Shaping a nanobody against an archaeal tRNA intron endonuclease domain protein

The target is a tRNA intron endonuclease catalytic domain-containing protein from Candidatus Marsarchaeota: MSSTLKDFWSIYSIYADLTDQGKKVAYDDELGCILQIKGEKRGYVPLSYDRPLTLKALVEKAKKLEELGWIAVLAIVDEHGTVTYYSVNTRPPSLELLN

The starting nanobody, numbered sequentially rather than by an antibody scheme, is: EVQLVESGGGLVQPGGSLRLSCAASGFTLSNSFMAWFRQAPGKEREGVSGITSDGLLIYYADSVKGRFTISSDNAKNTVYLQMNSLRPEDTAVYYCARLTKTKDSSGRYTRADYWGKGTLVTVSS

Co-folded model of the target and the binder:
Amino acid sequence: MSSTLKDFWSIYSIYADLTDQGKKVAYDDELGCILQIKGEKRGYVPLSYDRPLTLKALVEKAKKLEELGWIAVLAIVDEHGTVTYYSVNTRPPSLELLN
Amino acid sequence: EVQLVESGGGLVQPGGSLRLSCAASGFTLSNSFMAWFRQAPGKEREGVSGITSDGLLIYYADSVKGRFTISSDNAKNTVYLQMNSLRPEDTAVYYCARLTKTKDSSGRYTRADYWGKGTLVTVSS
Repeated sequence: MSSTLKDFWSIYSIYADLTDQGKKVAYDDELGCILQIKGEKRGYVPLSYDRPLTLKALVEKAKKLEELGWIAVLAIVDEHGTVTYYSVNTRPPSLELLN
Repeated sequence: EVQLVESGGGLVQPGGSLRLSCAASGFTLSNSFMAWFRQAPGKEREGVSGITSDGLLIYYADSVKGRFTISSDNAKNTVYLQMNSLRPEDTAVYYCARLTKTKDSSGRYTRADYWGKGTLVTVSS
């Protein structure tokens, strides 16, 4: 998969938005996520208008972040560079009651 | 006046290495987001790698991961791209660019606000 200018701009848009809010964040290339390195342990999963994820891939990435101790947050970047954030919780609340 | 001057391009055999430099003047790297782009003949310009001066955002295109390393030397006001294990498909003009952090009134980031003139990299046997 070749890199595109849009892919780079989506990650940059999230980084810039978070730093404008005063958050200290870093990009983890292996996870493909932006991680908050001070304060709450939030991991931001980027989703942009030009790089859709399947629901399965989103859930897998969010579960991996939660397993590593991060609060998973979906960061959606629209075509204008505006970022919207949604907390993601992948743990089903009732499954541990079975058996 | 903002200027970006690339250097270090040239002809190299496949598997070889080159180090590109981007010397900046007219601003201080310490508060900048800098990137390398490339354009092969007949293709669209594509992002290669980017770096913030604090090192907290470092980005690589999938096609160059593990082979290219971006770095900055804030004291020399220079950004580098170390290119290893070069392939013929890396042949392109490489441009250094300064990226803006500022959103416009519609919430859109402007793209690069300054570009260098480029340096040619040719990977050929």

Every structure and outcome here comes from computer prediction, and none from a laboratory measurement.

What happens if we change the binder's leucine 56 to proline? The mutant scores below the starting design, our running best. In CDR2, Leu56 rests against the target's Tyr15, Lys24, Ala26 and Ile37 and makes a backbone hydrogen bond with its Tyr27. Proline has a short ring and a constrained backbone that may disturb this particular fit, but the mutant cannot be placed reliably, so we cannot see what gives way.

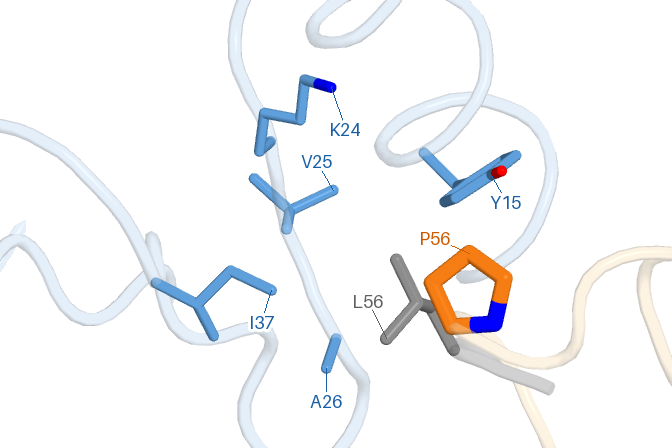
Leucine 56 to proline near target Tyr15, Lys24 and Ala26, with the old side chain gray, the new one orange and target residues blue. In every panel, a dashed line is a polar contact in that particular model; a bond that most other predictions lack is treated as absent in the text.

What about tyrosine 59 to phenylalanine together with arginine 108 to glutamine? This pair scores below the running best. Tyr59 in CDR2 lies against the target's Phe8, Ile11 and Tyr27, while Arg108 in CDR3 touches its His80. One replacement removes a hydroxyl and the other a charge. With no dependable model of the complex, we cannot blame either alone.

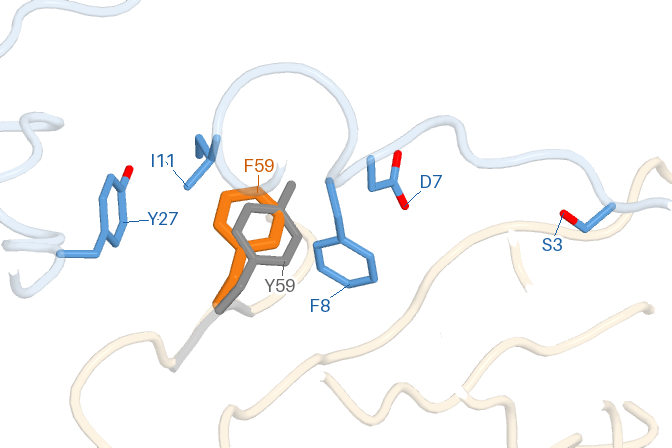
Tyrosine 59 to phenylalanine, with target Phe8, Ile11 and Tyr27.

How does tyrosine 109 to lysine, in CDR3, compare? It scores about level with the running best, which stays. The tyrosine covers the target's Tyr12 and Ala16 and hydrogen bonds to the backbone of its Asp17, whereas lysine touches His80 instead. Binder Thr100 loses a hydrogen bond, but binder Leu57, Lys101 and Arg108 now reach target Tyr12, Ala16 and Asp20, respectively. These new contacts may offset the losses.

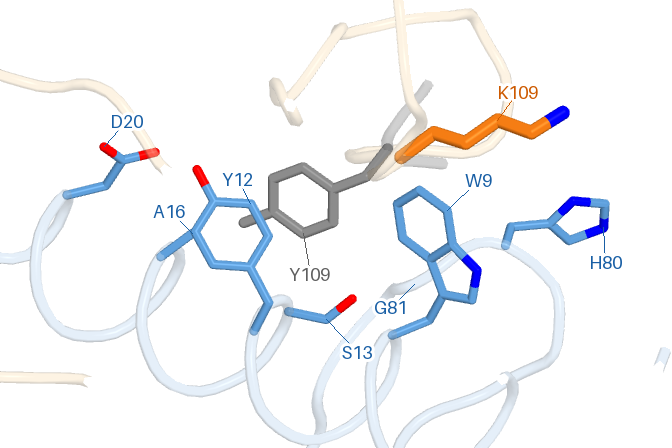
Tyrosine 109 to lysine, with target Tyr12, Ala16 and His80.

Suppose we change aspartate 54 to tyrosine and leucine 56 to tyrosine: where does that leave us? Below the running best. Both original CDR2 residues meet the target's Tyr15, Asp54 through a hydrogen bond and Leu56 through nonpolar contact. Two large rings might crowd that spot, although the mutant's placement is too uncertain to show this or to separate their effects.

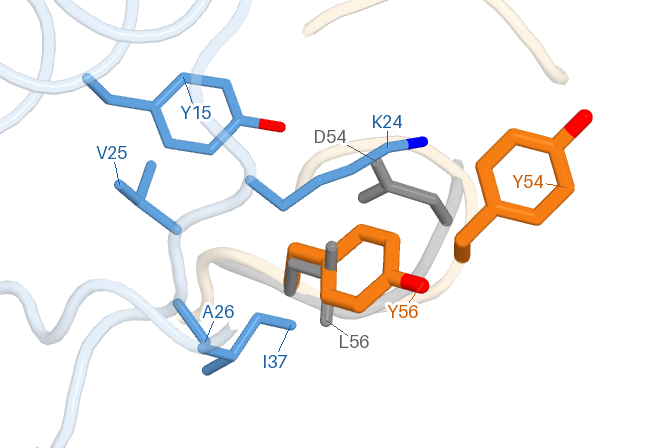
Leucine 56 to tyrosine and aspartate 54 to tyrosine, with target Tyr15, Lys24 and Ala26.

What does arginine 108 to asparagine do? It scores much the same as the running best and is not kept. The shorter, neutral side chain still touches the target's His80 and adds a hydrogen bond to its Thr82, while binder Tyr109 settles against target Asp17. Arginine's charge appears dispensable here, and an extra hydrogen bond need not improve a design.

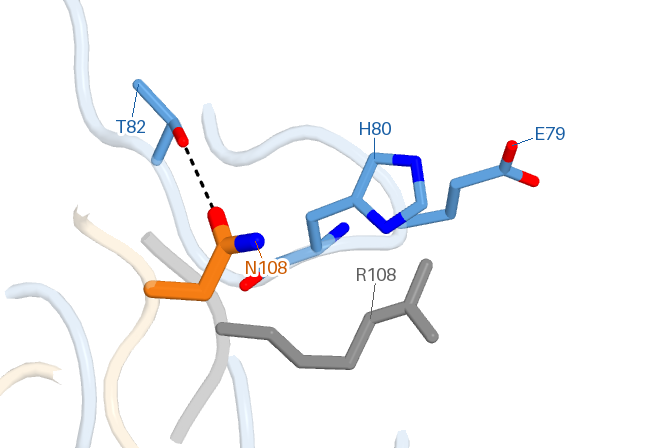
Arginine 108 to asparagine, with target Glu79, His80 and Thr82.

And tyrosine 59 to isoleucine? This mutant scores far above the running best and takes its place. Isoleucine meets the same target residues as tyrosine, Phe8, Ile11 and Tyr27, but the nanobody shifts. Binder Thr52 and Leu57 gain contact with target Tyr12, and the backbone of binder Tyr60 hydrogen bonds to target Asp29. Meanwhile, binder Leu56 leaves target Ile37, and binder Leu99 leaves target Phe8 and Trp9. A plausible reading is that a compact aliphatic side chain suits this hydrophobic patch better than a ring and lets CDR2 seat more snugly.

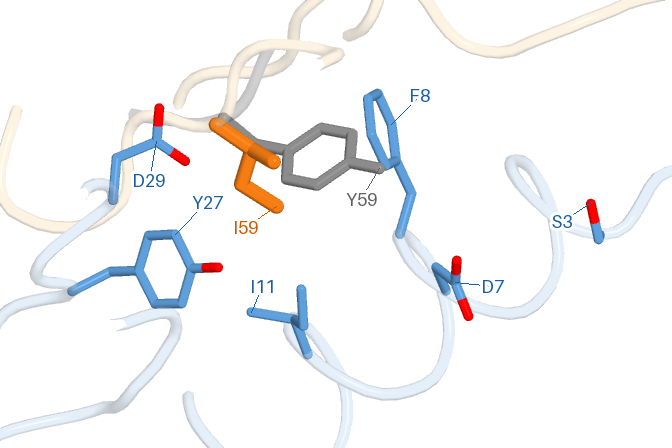
Tyrosine 59 to isoleucine, with target Phe8, Ile11, Tyr27 and Asp29.

With Ile59 in place, what comes of phenylalanine 33 to tryptophan plus arginine 111 to valine? The mutant scores far below the running best. Position 33 in CDR1 still touches the target's Phe8 and Tyr12, and position 111 in CDR3 its Leu5 and Trp9. Elsewhere, binder Thr52 parts from target Tyr12, binder Leu99 from target Leu5, and binder Tyr60 loses its hydrogen bond to target Asp29. The larger tryptophan may wedge the surfaces apart, but valine could also contribute.

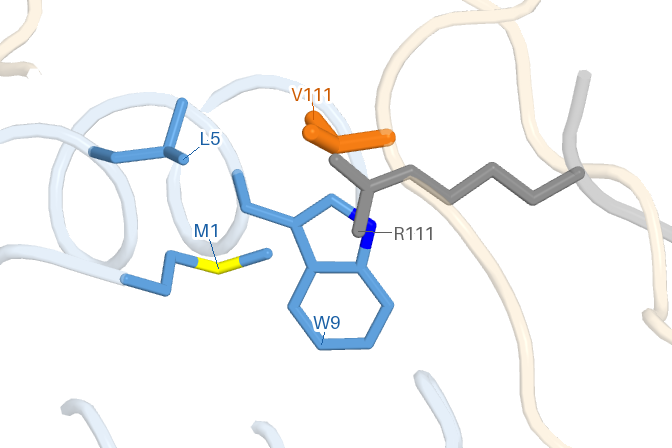
Arginine 111 to valine, with target Met1, Leu5 and Trp9 and the old binder superimposed on the new pose.

How does lysine 101 to arginine fare? It scores above the running best and is carried forward. In the Ile59 design, this CDR3 lysine lies against the target's Trp9 and Ser13 and hydrogen bonds to the backbones of its Ser13 and Gly81. Arginine keeps all but the Ser13 hydrogen bond and adds salt bridges to target Asp17 and Asp20. Its longer reach and broad charged tip probably suit this acidic stretch of helix.

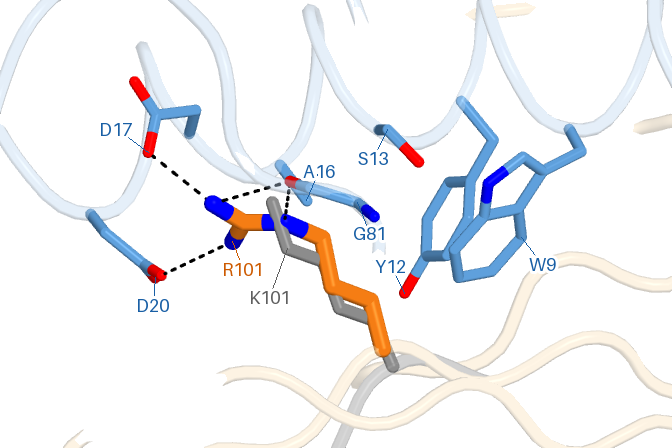
Lysine 101 to arginine, with target Trp9, Ser13, Asp17, Asp20 and Gly81.

What about arginine 111 to histidine? The mutant scores roughly even with the running best, so arginine stays. Histidine keeps contact with the target's Trp9 but no longer reaches its Leu5. Binder Arg101 also loses its packing against target Asp17 and its salt bridge to Asp20. These losses cost little, which suggests that position 111 needs neither arginine's full length nor its charge.

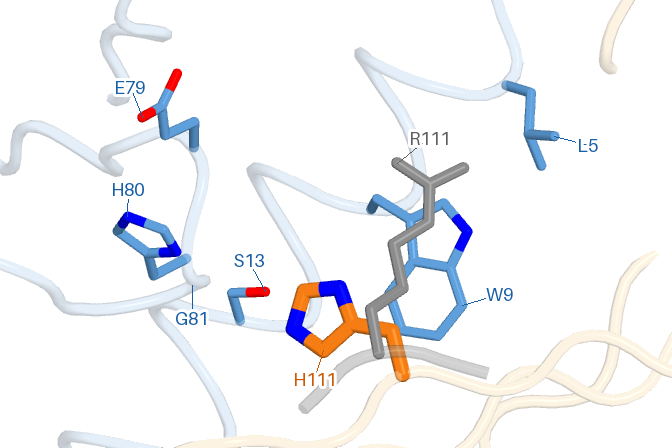
Arginine 111 to histidine, with target Leu5 and Trp9.

Where do leucine 56 to isoleucine and isoleucine 58 to phenylalanine land together? They score below the running best. Ile56 retains the target's Tyr15 but gives up Lys24, Ala26 and the backbone bond with Tyr27. Position 58, also in CDR2, only grazes the target before and after, and binder Ile59 loses target Tyr27. CDR2 seems to loosen from the target's strand despite new contacts by binder Asp54 and Arg101, though we cannot tell which replacement is responsible.

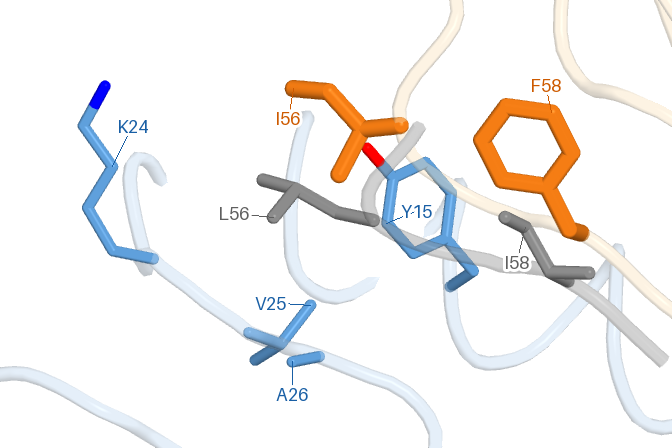
Leucine 56 to isoleucine and isoleucine 58 to phenylalanine, with target Tyr15, Lys24 and Ala26.

What if we change only leucine 56 to lysine? This scores about the same as the running best and is set aside. Lysine merely brushes the target's Tyr15, abandoning leucine's other contacts. Binder Ala35 and Phe37 lose target Phe8, and Phe37 also loses target Leu5. In exchange, the binder's Tyr60 backbone and Asp62 engage target Lys6, although Asp62 comes near the like-charged target Asp29. The interface seems to find another arrangement of similar merit.

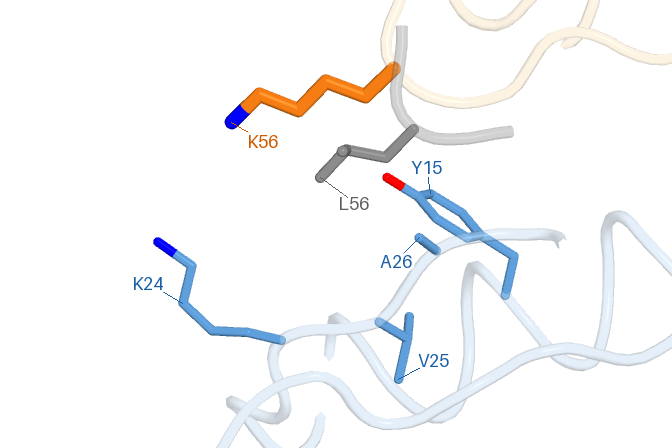
Leucine 56 to lysine, with target Tyr15, Lys24, Val25 and Ala26.

How about leucine 57 to glutamine with arginine 111 to glycine? This mutant scores far below the running best. Leu57 in CDR2 nestles among the target's Tyr12, Tyr15 and Tyr27, and Arg111 lies against its Leu5 and Trp9. Glutamine brings a polar amide to an aromatic cluster, and glycine removes a side chain altogether. Either could hurt, and no trustworthy pose emerges to help us decide.

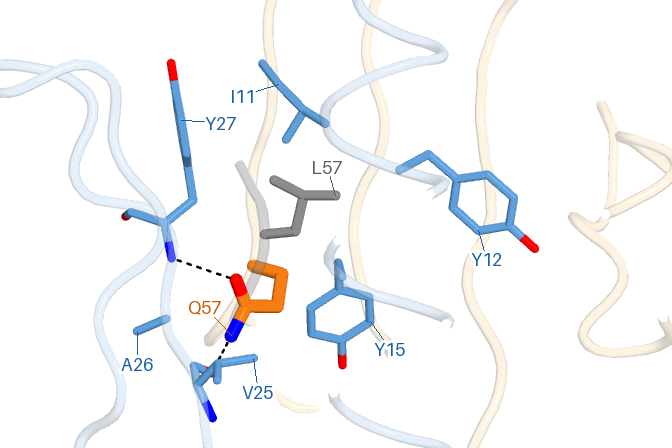
Leucine 57 to glutamine, with target Tyr12, Tyr15 and Tyr27.

What does leucine 57 to glutamate do by itself? It scores far below the running best. Glutamate touches the target's Tyr15 and Ala26 and hydrogen bonds to the Tyr27 backbone, but loses leucine's packing on Tyr12 and Tyr27. Its neighbours suffer too: binder Thr52 loses target Tyr12, and binder Asp54 and Leu56 lose target Tyr15. A charge among these rings probably costs more than the hydrogen bond repays.

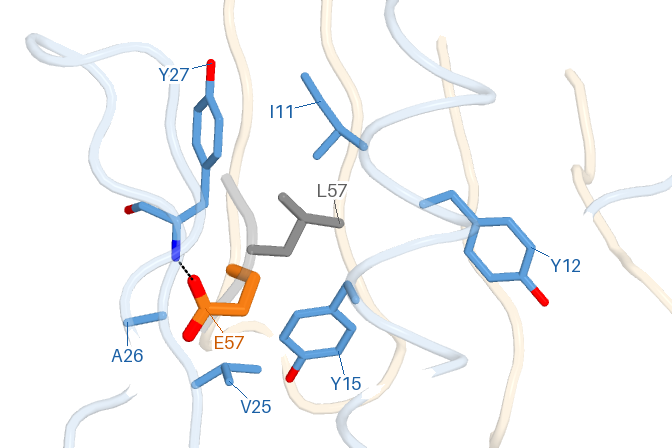
Leucine 57 to glutamate, with target Tyr12, Tyr15, Ala26 and Tyr27.

What happens with leucine 56 to proline now that the binder carries Ile59 and Arg101? This time it scores about level with the running best, which is retained. Like lysine, proline hardly meets the target's Tyr15, and the binder again trades framework contacts with target Leu5 and Phe8 for polar ones with target Lys6. The same replacement hurt the starting design, so its cost apparently depends on the rest of the interface.

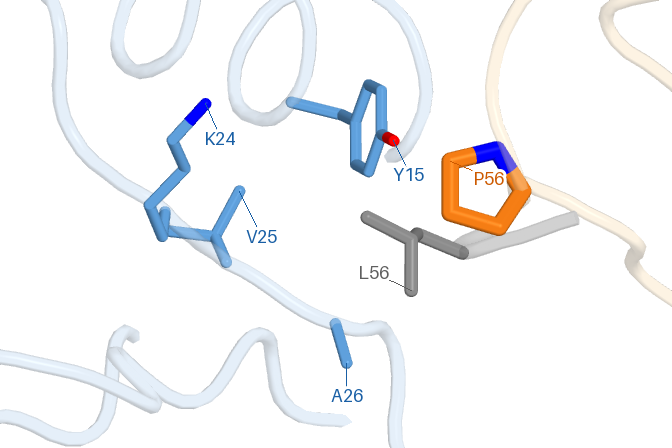
Leucine 56 to proline, with target Tyr15, Lys24, Val25 and Ala26.

And leucine 57 to isoleucine? The mutant scores below the running best. Isoleucine keeps the target's Tyr15 and Tyr27 and adds Ala26, but misses Tyr12. Binder Thr52 also loses target Tyr12 and binder Leu56 loses target Tyr15, as with glutamate, and gains such as a hydrogen bond from binder Glu46 to target Ser3 do not make up for it. Since isoleucine is just as hydrophobic but branches nearer the backbone, shape probably matters here too.

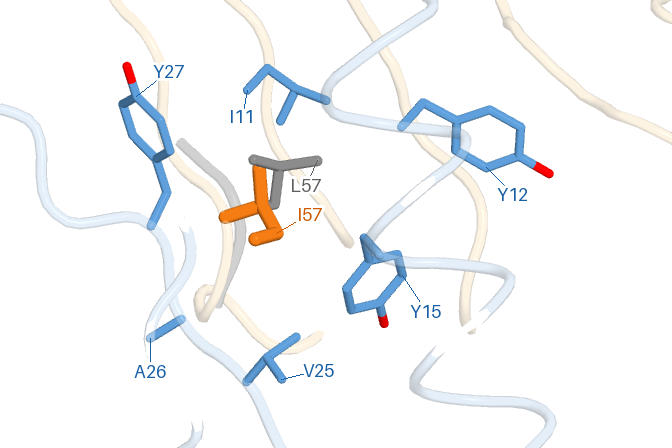
Leucine 57 to isoleucine, with target Tyr12, Tyr15, Ala26 and Tyr27.

What do arginine 111 to glutamine and alanine 112 to tyrosine give us? The pair scores above the running best and is kept. Gln111 holds the target's Trp9 but releases its Leu5, and Tyr112 skims Trp9 where alanine had no steady contact. Binder Arg101 moves from target Ser13 and Asp17 toward Ala16, keeping its salt bridge to Asp20. These contacts do not readily explain the gain, and neither replacement can claim it alone.

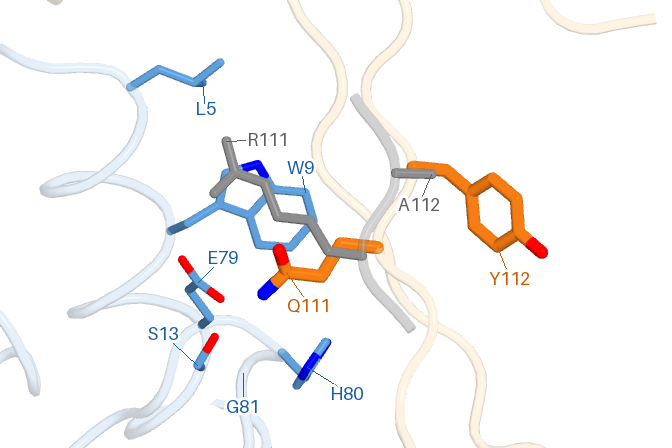
Arginine 111 to glutamine and alanine 112 to tyrosine, with target Leu5 and Trp9.

That mutant is the best overall and scores far above the start, with a confidently predicted interface. It carries tyrosine 59 to isoleucine, lysine 101 to arginine, arginine 111 to glutamine and alanine 112 to tyrosine: EVQLVESGGGLVQPGGSLRLSCAASGFTLSNSFMAWFRQAPGKEREGVSGITSDGLLIIYADSVKGRFTISSDNAKNTVYLQMNSLRPEDTAVYYCARLTRTKDSSGRYTQYDYWGKGTLVTVSS

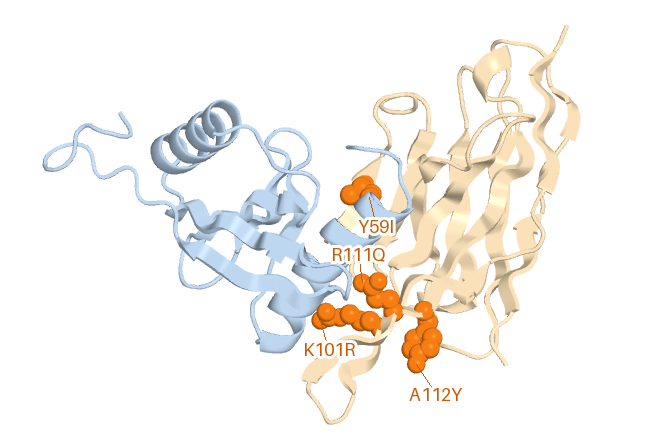
The final complex, with the target pale blue, the binder pale orange and side chains that differ from the start as orange spheres.

So what does this target want from a binder? The predictions favor hydrophobic cover for its helical Leu5, Phe8, Trp9 and Tyr12, supplied by binder Phe33, Ala35, Phe37, Leu99 and Trp115. In CDR2 they favor compact isoleucine at 59, against target Phe8 and Tyr27, and leucine at 57, among the target's tyrosines, with binder Thr52 and Asp54 meeting Tyr12 and Tyr15. Binder Leu56 ties this loop to the target's strand, though the improved interface can rearrange to do without it.

Around this core, the predictions favor arginine at binder position 101, facing the target's Asp20 end of the helix, and the binder's Gln111 and Tyr112 as a pair beside target Trp9. Binder positions 108 and 109 tolerated single polar replacements in the starting design. The predictions argue against a charge or a branch near the backbone at 57 and against tyrosine at 59, and, less surely because they were tried only in pairs, against large rings at 54 and 56 or tryptophan at 33.